User: The target is 7,8-dihydroneopterin aldolase from Alloprevotella.

Target sequence: MIEIALHQLQFYAFHGCLPQERVVGGDYTVDVHLILPDATTAIEEDDLNGTVNYAGVYEVVREEMEKPSNLLEHVCGRINRRLLTTFPLISAVTLTLTKVNPPIGAACLGASVTITTKREEV

Starting nanobody: EVQLVESGGGLVQAGESLRLSCAASGSIISKNTVGWYRQPPGKQREGVAAIYGDGGTAYAESVKGRFAISKANAKNTVYLQMNSLRPEDTAVYYCKVLDGSQQYWGQGTQVTVSS

Structure prediction before any mutation:
């Protein structure tokens, strides 16, 4: 078993229900954790087909981040489903989406949602 | 390198219309969010309108029903149609294109609405 992670992918995006979130936008980070249950080919044979292309993972995340949603949960759901359908080697995706400096009327460095999706749930 | 050029600004009277254009180098408009922002005299820059990578749009409350954002992907250009202009719409208007965390700004175009 291998866990592959992309740490703190940075985005500017327009998620949320408030007008300033939809028109002005804000800063976001995404942490992606991928579970590959069989990594024998990548570990033992140095075969690119035995693993997942990090640039391809980023492109999926980027494309979904360009589509605003009211809920961060909905964004996470779209990303996780698409990662599982795009990359057959992945058995589970854990994604943390953080809205930086969220508009909650208080000093707050970020608000985040973490969602794990397993292949059997897709 | 991404370059953005705004055009279509000018001096108009209240109630008139203008159409702003934001032309981009490269094929960056079709899949990326583009926003229009404005900076009124002596004030901070504020959001006006956005057109997202999926084609959806959003508008500031002060411009809803009067302004319309659109894309021409074949021309790699975004437009802001501004109708029923008011003196409070007077500002330098900027377009911004987003590519992940990268933000590309144009130089701005002046819109002045006299009463």
């Amino acid at each position: 078993m291998i866990e592959i992670a992309l740490h703190q992918l940075q985005f500017y995006a327009f998620h949320g229900c408030l007008p300033q979130e939809r028109v002005v936008g804000g800063d976001y980070t995404v942490d992606v954790h991928l579970i590959l249950p069989d990594a024998t080919t990548a570990i033992e044979e140095d075969d690119l087909n035995g693993t997942v292309n990090y640039a391809g993972v980023y492109e999926v995340v980027r494309e979904e981040m360009e589509k605003p949603s009211n809920l961060l949960e909905h964004v996470c759901g779209r990303i996780n489903r698409r990662l599982l359908t795009t990359f057959p080697l992945i058995s589970a995706v854990t994604l943390t989406l953080t809205k930086v400096n969220p508009p909650i009327g208080a000093a707050c460095l970020g608000a985040s949602v973490t969602i794990t999706t397993k292949r059997e749930e897709v | 390198e991404v370059q953005l050029v705004e055009s279509g600004g000018g001096l108009v009277q209240a109630g008139e219309s203008l159409r702003l254009s934001c032309a981009a180098s490269g094929s960056i408009i079709s899949k990326n969010t583009v926003g229009w922002y404005r900076q009124p005299p002596g004030k901070q820059r504020e959001g006006v309108a956005a057109i997202y990578g999926d084609g959806g749009t959003a508008y500031a409350e002060s411009v809803k029903g009067r302004f319309a954002i659109s894309k021409a992907n074949a021309k790699n250009t975004v437009y802001l149609q501004m109708n029923s202009l008011r003196p409070e719409d007077t500002a330098v208007y900027y377009c911004k294109v987003l590519d992940g965390s990268q933000q590309y700004w144009g130089q701005g175009t002046q819109v002045t609405v006299s009463s």

Model: None of the binders here has been made or assayed, so every structure and outcome is a prediction.

User: Numbering each chain sequentially, what does Gln103Pro in the nanobody's CDR3 do?

Model: Predicted affinity decreases. Gln103 rests against the target's Tyr12, whereas the proline design cannot be placed reliably on the target. Proline restricts the backbone and lacks an amide hydrogen, so it may distort the end of the loop. The starting design remains the incumbent.

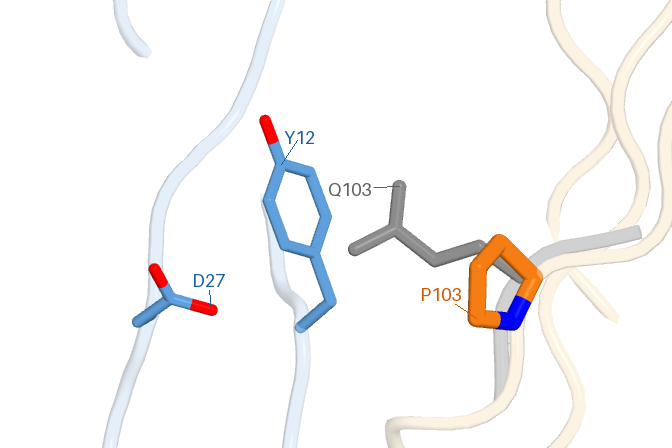
Gln103Pro near the target's Tyr12 and Asp27, with the old side chain in gray, the new one in orange and target residues in blue. The close-ups each come from a single predicted structure, whose polar contacts are dashed; only those that persist from model to model count as bonds in the text.

User: What about Gly100Phe with Gln103Leu, both in CDR3?

Model: This design is inferior by the score and is set aside. Phe100 lies against the target's Tyr58 and Arg62, but the backbone hydrogen bond from Gly100 to Tyr12 is gone. Leu103 still touches Tyr12, and the binder's Ser101 now bonds to that residue's backbone. In CDR1, Asn32 loses its hydrogen bond to Arg62, and Thr33 loses both of its bonds to Glu66. The added hydrophobic contact apparently does not repay these losses.

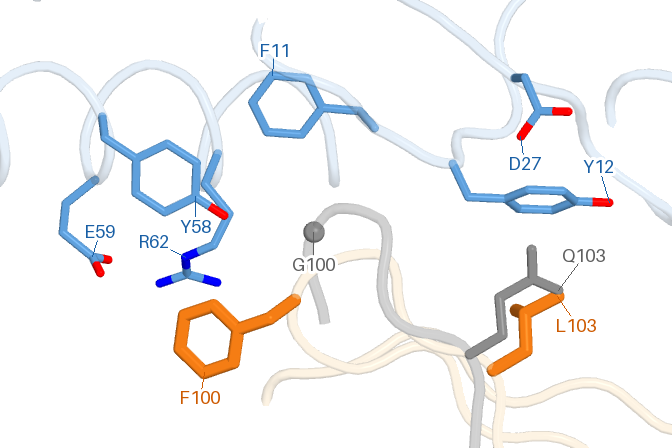
Gly100Phe and Gln103Leu, with the target's Tyr12, Tyr58 and Arg62.

User: And Thr33Ile in CDR1 together with Gln103Arg?

Model: Computed binding goes down sharply, so the incumbent stays. Thr33 sits against the target's Phe14 and hydrogen-bonds to Glu66 through both backbone and side chain. Isoleucine has no hydroxyl to offer, while arginine brings a charge to the position beside Tyr12. No dependable bound structure emerges, and either substitution could be responsible.

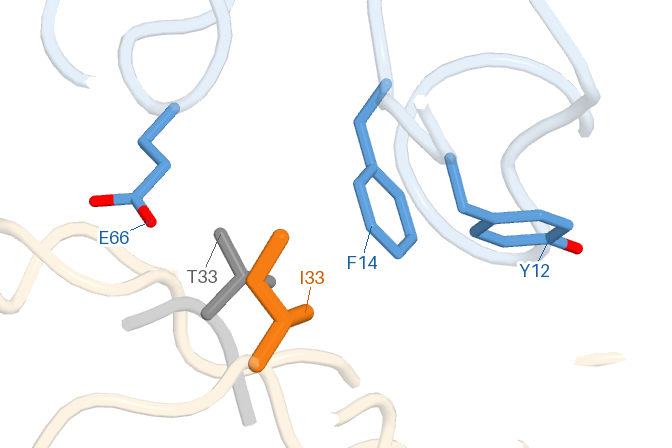
Thr33Ile beside the target's Tyr12, Phe14 and Glu66.

User: How does Asn32Ser in CDR1 fare with Leu98Phe in CDR3?

Model: Predicted affinity increases, and both substitutions enter the incumbent. Phe98 meets the target's Tyr12 and Phe14 as leucine does, and its ring may fit these aromatics more closely. The binder's Ala50 also gains contact with Val23. Ser32 gives up the hydrogen bond to Arg62, and the bonds from the binder's Thr33 to Glu66 and Tyr37 to Val24 disappear. Better packing may outweigh these polar losses, though neither substitution is isolated.

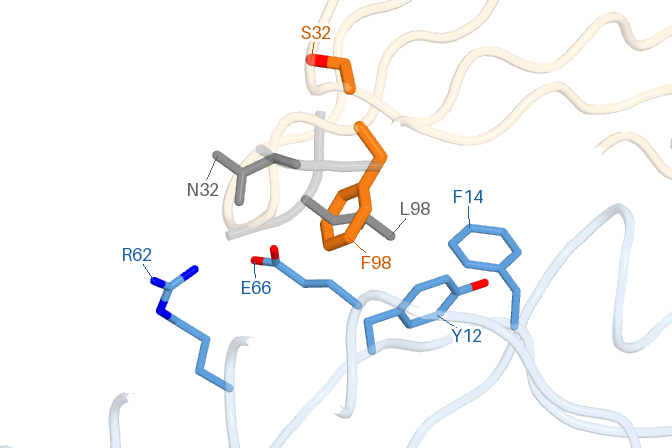
Leu98Phe and Asn32Ser, with the target's Tyr12, Phe14, Arg62 and Glu66.

User: What happens with Tyr52Asp and Tyr59His in CDR2?

Model: The pair is predicted to destabilize the complex greatly and is dropped. Tyr52 contacts the target's Phe14 and Pro68 and hydrogen-bonds to the backbone of Arg22, whereas Tyr59 only grazes Pro19 and Val23. The new design's placement is uncertain. Putting a short, charged aspartate against nonpolar rings seems the likelier cause.

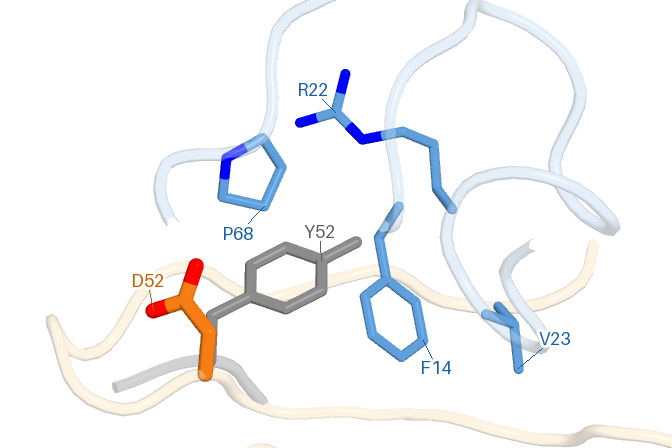
Tyr52Asp laid onto the earlier design's pose, near the target's Phe14, Arg22, Val23 and Pro68.

User: What about Tyr52Asn with Phe98Ile?

Model: It is far inferior by the score, leaving the incumbent in place. Asn52 keeps contact with the target's Pro68 but reaches neither Phe14 nor Arg22. Ile98 still touches Tyr12 and Phe14, while the binder's Ala50 leaves Val23. Hydrogen bonds appear from the binder's Thr33 to Glu66, Tyr37 to Val24 and Lys96 to Tyr12, but they seem a poor replacement for two aromatic rings.

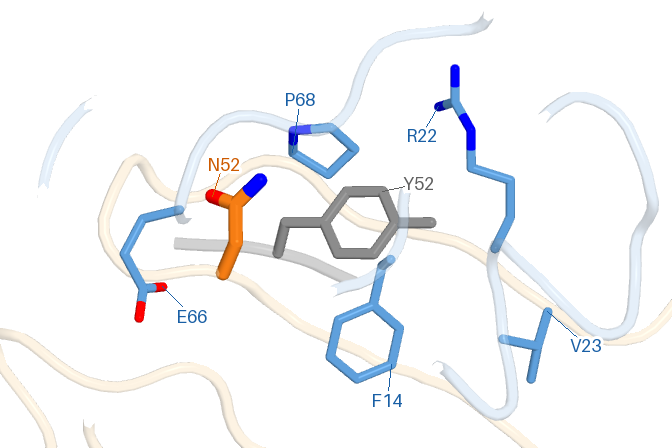
Tyr52Asn among the target's Phe14, Arg22, Val23 and Pro68.

User: And Ala58Val in CDR2 with Lys96Asn in CDR3?

Model: Predicted affinity decreases steeply, and neither is kept. Ala58 lies against the target's Arg22, and Lys96 just brushes Val24. Valine might crowd the first site, or losing the lysine might unsettle CDR3, but without a trustworthy model of this complex the contacts cannot explain the result.

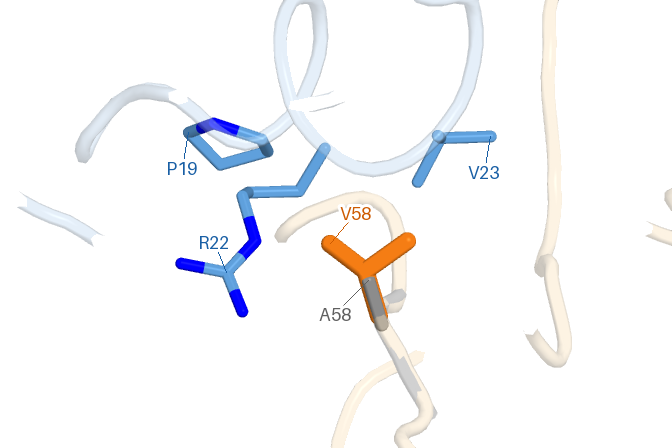
Ala58Val laid onto the earlier design's pose, near the target's Pro19, Arg22 and Val23.

User: What does Asp99Arg in CDR3 do alone?

Model: Computed binding goes up, making this the new incumbent. Asp99 has no consistent partner, and Arg99 lies near the target's Arg62, which would ordinarily repel it. However, the binder shifts: its Lys31 backbone bonds to Arg62 and its Thr33 regains both bonds to Glu66, while Ala50 slips off Val23. The target helix here also carries Glu59, Glu63 and Glu66, so a positive charge may suit the wider surface.

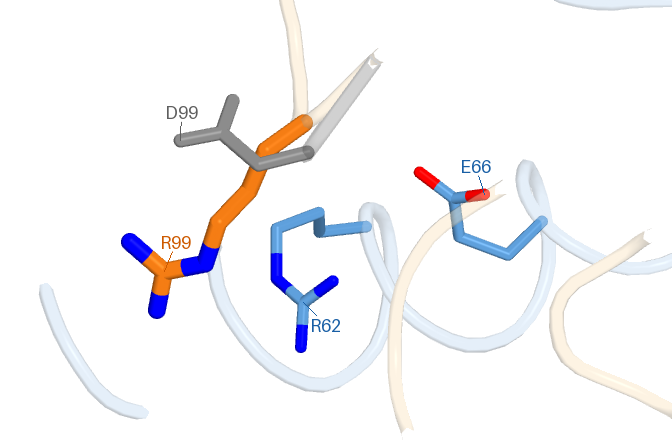
Asp99Arg near the target's Arg62 and Glu66, with the old binder laid onto the new pose.

User: How about Thr33Arg with Phe98Tyr?

Model: Computed binding goes down a long way, and the design is discarded. Arg33 touches the target's Phe14 and Glu66 and bonds to the backbone of Tyr12, but threonine's bonds to Glu66 are lost. Tyr98 retains the contacts with Tyr12 and Phe14. The binder's Tyr37 regains its bond to Val24, while Lys31 loses its bond to Arg62. The long arginine may be hard to accommodate, though the pairing leaves that open.

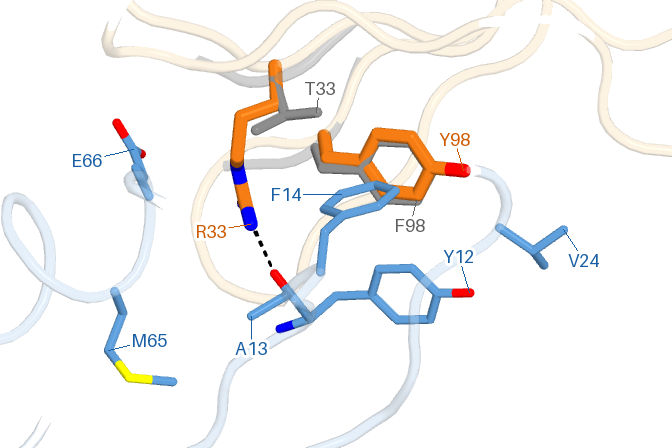
Thr33Arg and Phe98Tyr, with the target's Tyr12, Phe14 and Glu66.

User: And Ala50Leu in CDR2 with Phe98Tyr?

Model: This pair is predicted to stabilize the complex, and both are carried forward. Ala50 scarcely reaches the target's Arg22 and Val23, whereas Leu50 nestles against Phe14 and Val23, plausibly filling a hydrophobic gap. Tyr98 stays on Tyr12 and Phe14. The binder's Lys31 gains contact with Glu63, while its Tyr52 and Ala58 stop packing against Arg22 and its Gln103 leaves Tyr12. Tyrosine is evidently acceptable at 98, which points to Arg33 as the previous design's problem.

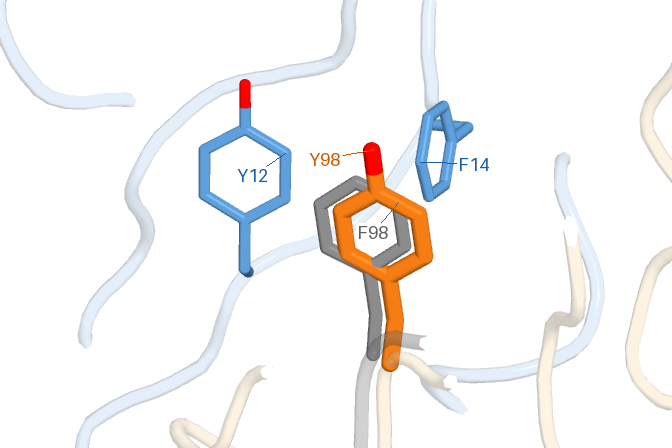
Phe98Tyr beside the target's Tyr12 and Phe14.

User: What comes of Tyr52Trp and Gly53Leu in CDR2?

Model: Predicted affinity decreases, so the incumbent holds. Trp52 contacts the target's Phe14, Arg22 and Pro68 but lacks tyrosine's bond to the Arg22 backbone. Leu53 preserves glycine's backbone bond to Glu66 and adds contact with Glu63, Glu66 and Lys67, charged neighbors that suit leucine poorly. The binder's Lys31 loses its salt bridge and packing with Glu63, and Thr33 loses its side-chain bond to Glu66. The extra bulk may displace these interactions.

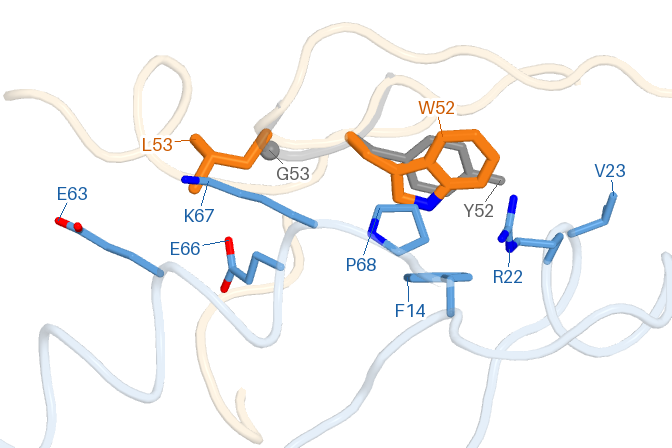
Tyr52Trp and Gly53Leu, with the target's Phe14, Arg22, Glu63, Glu66, Lys67 and Pro68.

User: What about Lys31Arg and Ser32Asn in CDR1?

Model: The design is inferior by the score and is not adopted. Arg31 keeps the salt bridge to the target's Glu63, but lacks lysine's backbone bond to Arg62 and approaches the like-charged Arg82. Asn32 bonds to Arg62, which serine hardly touches, while the binder's Gly100 loses a backbone bond to Glu66. Repulsion and the lost backbone bonds may together outweigh that gain.

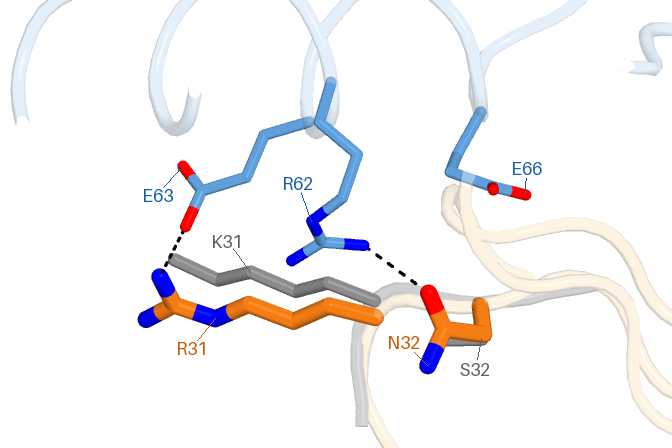
Lys31Arg and Ser32Asn near the target's Arg62, Glu63 and Glu66.

User: What does Thr33Trp do by itself?

Model: Computed binding goes down drastically, and threonine stays. It fits against the target's Phe14 while bonding to Glu66, whereas the tryptophan design finds no convincing position on the target. The large ring system probably has too little room.

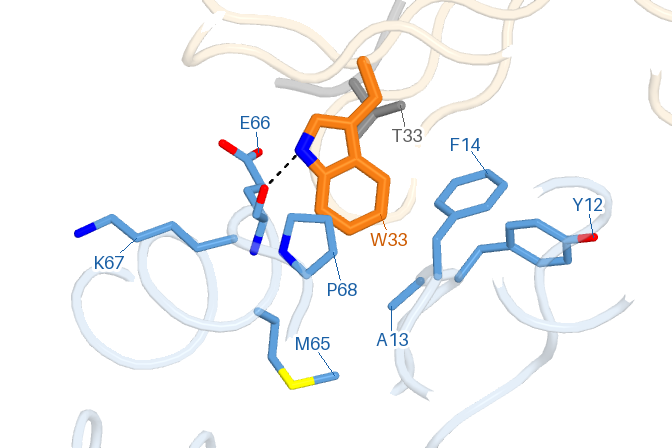
Thr33Trp among the target's Tyr12, Phe14, Met65 and Glu66.

User: And Thr33Lys?

Model: It is predicted to destabilize the complex severely and is also dropped. Lysine could in principle pair with the target's Glu66, yet no reliable pose replaces the one in which threonine meets Glu66 and Phe14. Together with the isoleucine, arginine and tryptophan designs, this suggests a tight site that prefers a small polar side chain.

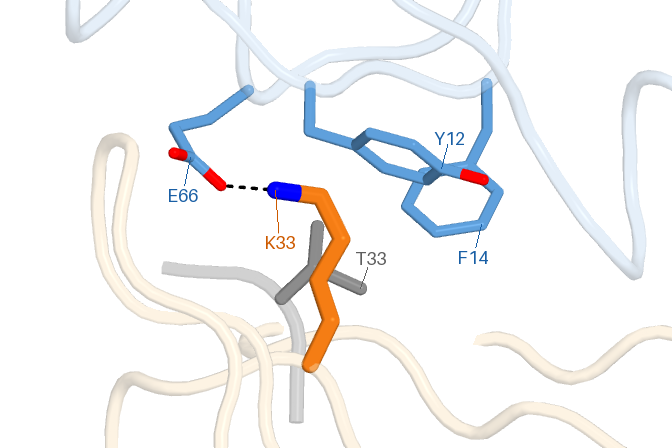
Thr33Lys beside the target's Tyr12, Phe14 and Glu66.

User: What happens with Arg99Asp in the present incumbent?

Model: Predicted affinity decreases greatly, so arginine remains. Arg99 lies against the target's Arg62 despite their like charges. Asp99 forms a salt bridge with it instead, but the binder's Lys31 loses its bridge to Glu63. Both directions of this swap favor arginine, suggesting that the surrounding glutamates matter more than the nearest charge.

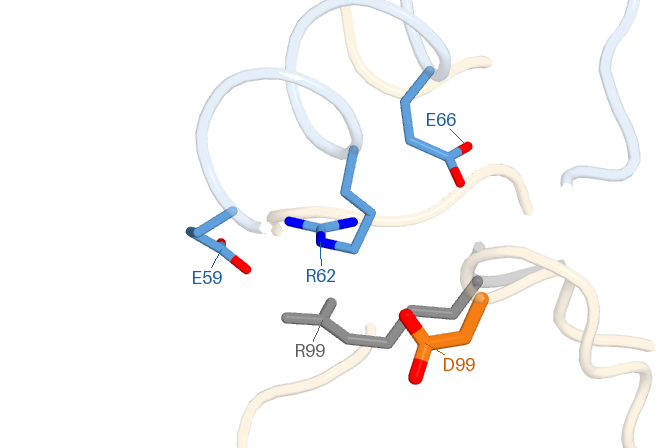
Arg99Asp near the target's Glu59, Arg62 and Glu66.

User: How does Ser101Ile in CDR3 fare?

Model: Computed binding is essentially unchanged, and the incumbent keeps serine. Ser101 touches the target's Gln10, and isoleucine extends that contact to Phe11. The position seems to have room for a larger side chain without rewarding it.

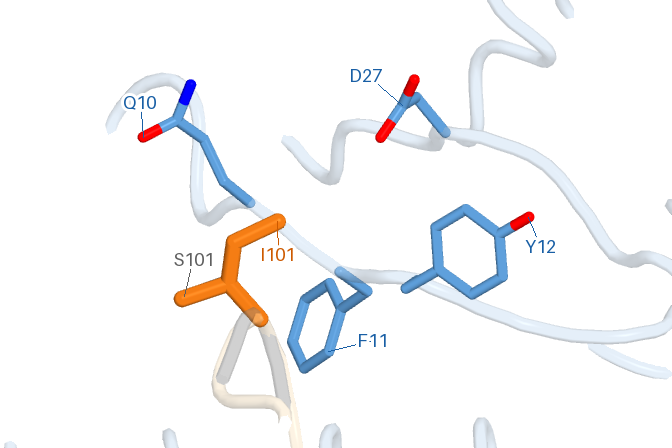
Ser101Ile near the target's Gln10, Phe11 and Tyr12.

User: What about Ser32Lys with Ser101Gln?

Model: That design is far inferior by the score and is not retained. Lys32 goes beyond serine's faint contact, touching the target's Glu66 and bonding to it through the backbone, but brings positive charge near Arg62. Gln101 contacts Gln10 and Phe11 and adds a backbone bond to Gln10. Meanwhile the binder's Lys31 loses its bond to Arg62 and its packing against Glu63, and Gly100 loses its bond to Glu66. Since 101 tolerates isoleucine, Lys32 is the likelier cause, though it is not isolated.

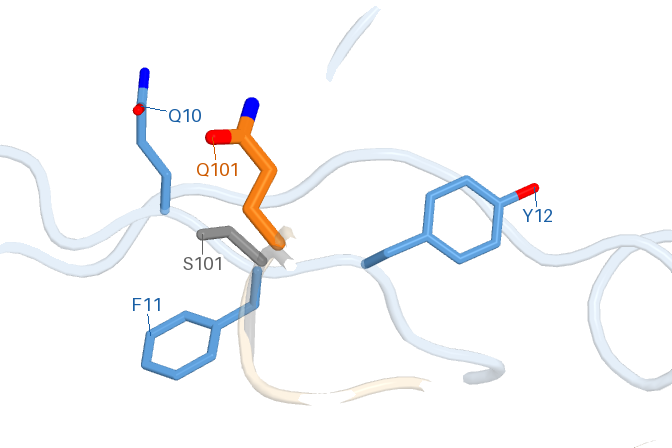
Ser101Gln near the target's Gln10, Phe11 and Tyr12.

User: Which design is best overall?

Model: It is the one carrying Asn32Ser, Ala50Leu, Leu98Tyr and Asp99Arg. Its predicted affinity is far above that of the start, and its interface is modelled with confidence.

Final nanobody: EVQLVESGGGLVQAGESLRLSCAASGSIISKSTVGWYRQPPGKQREGVALIYGDGGTAYAESVKGRFAISKANAKNTVYLQMNSLRPEDTAVYYCKVYRGSQQYWGQGTQVTVSS

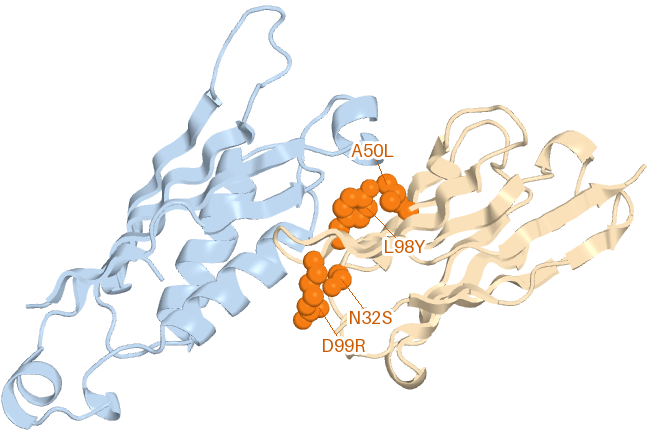
The final complex, with the target in pale blue, the binder in pale orange and the side chains that differ from the start as orange spheres.

User: What does this target want from a binder?

Model: The predictions favor hydrophobic and aromatic cover for the target's Tyr12, Phe14, Val23 and Pro68. The binder supplies it with leucine at 50, an aromatic ring at 98 and tyrosine at 52, which also bonds to the Arg22 backbone. Several of these preferences rest on paired substitutions and are correspondingly tentative.

Along the target's Arg62, Glu63 and Glu66, the favored residues are lysine at 31 for the salt bridge to Glu63, arginine at 99, and a compact threonine at 33 between Phe14 and Glu66. The best design also keeps serine at 32 and glycines at 53 and 100, whose backbones bond to Glu66 and, for Gly100, to Tyr12. Its Asp54 rests against Lys67, while position 101, beside Gln10, accepts serine or isoleucine.

The predictions argue against long or bulky side chains at 33, short polar ones at 52, aspartate at 99 and proline at 103. They also discourage adding bulk or a single attractive contact where it disturbs the existing bonds to that helix.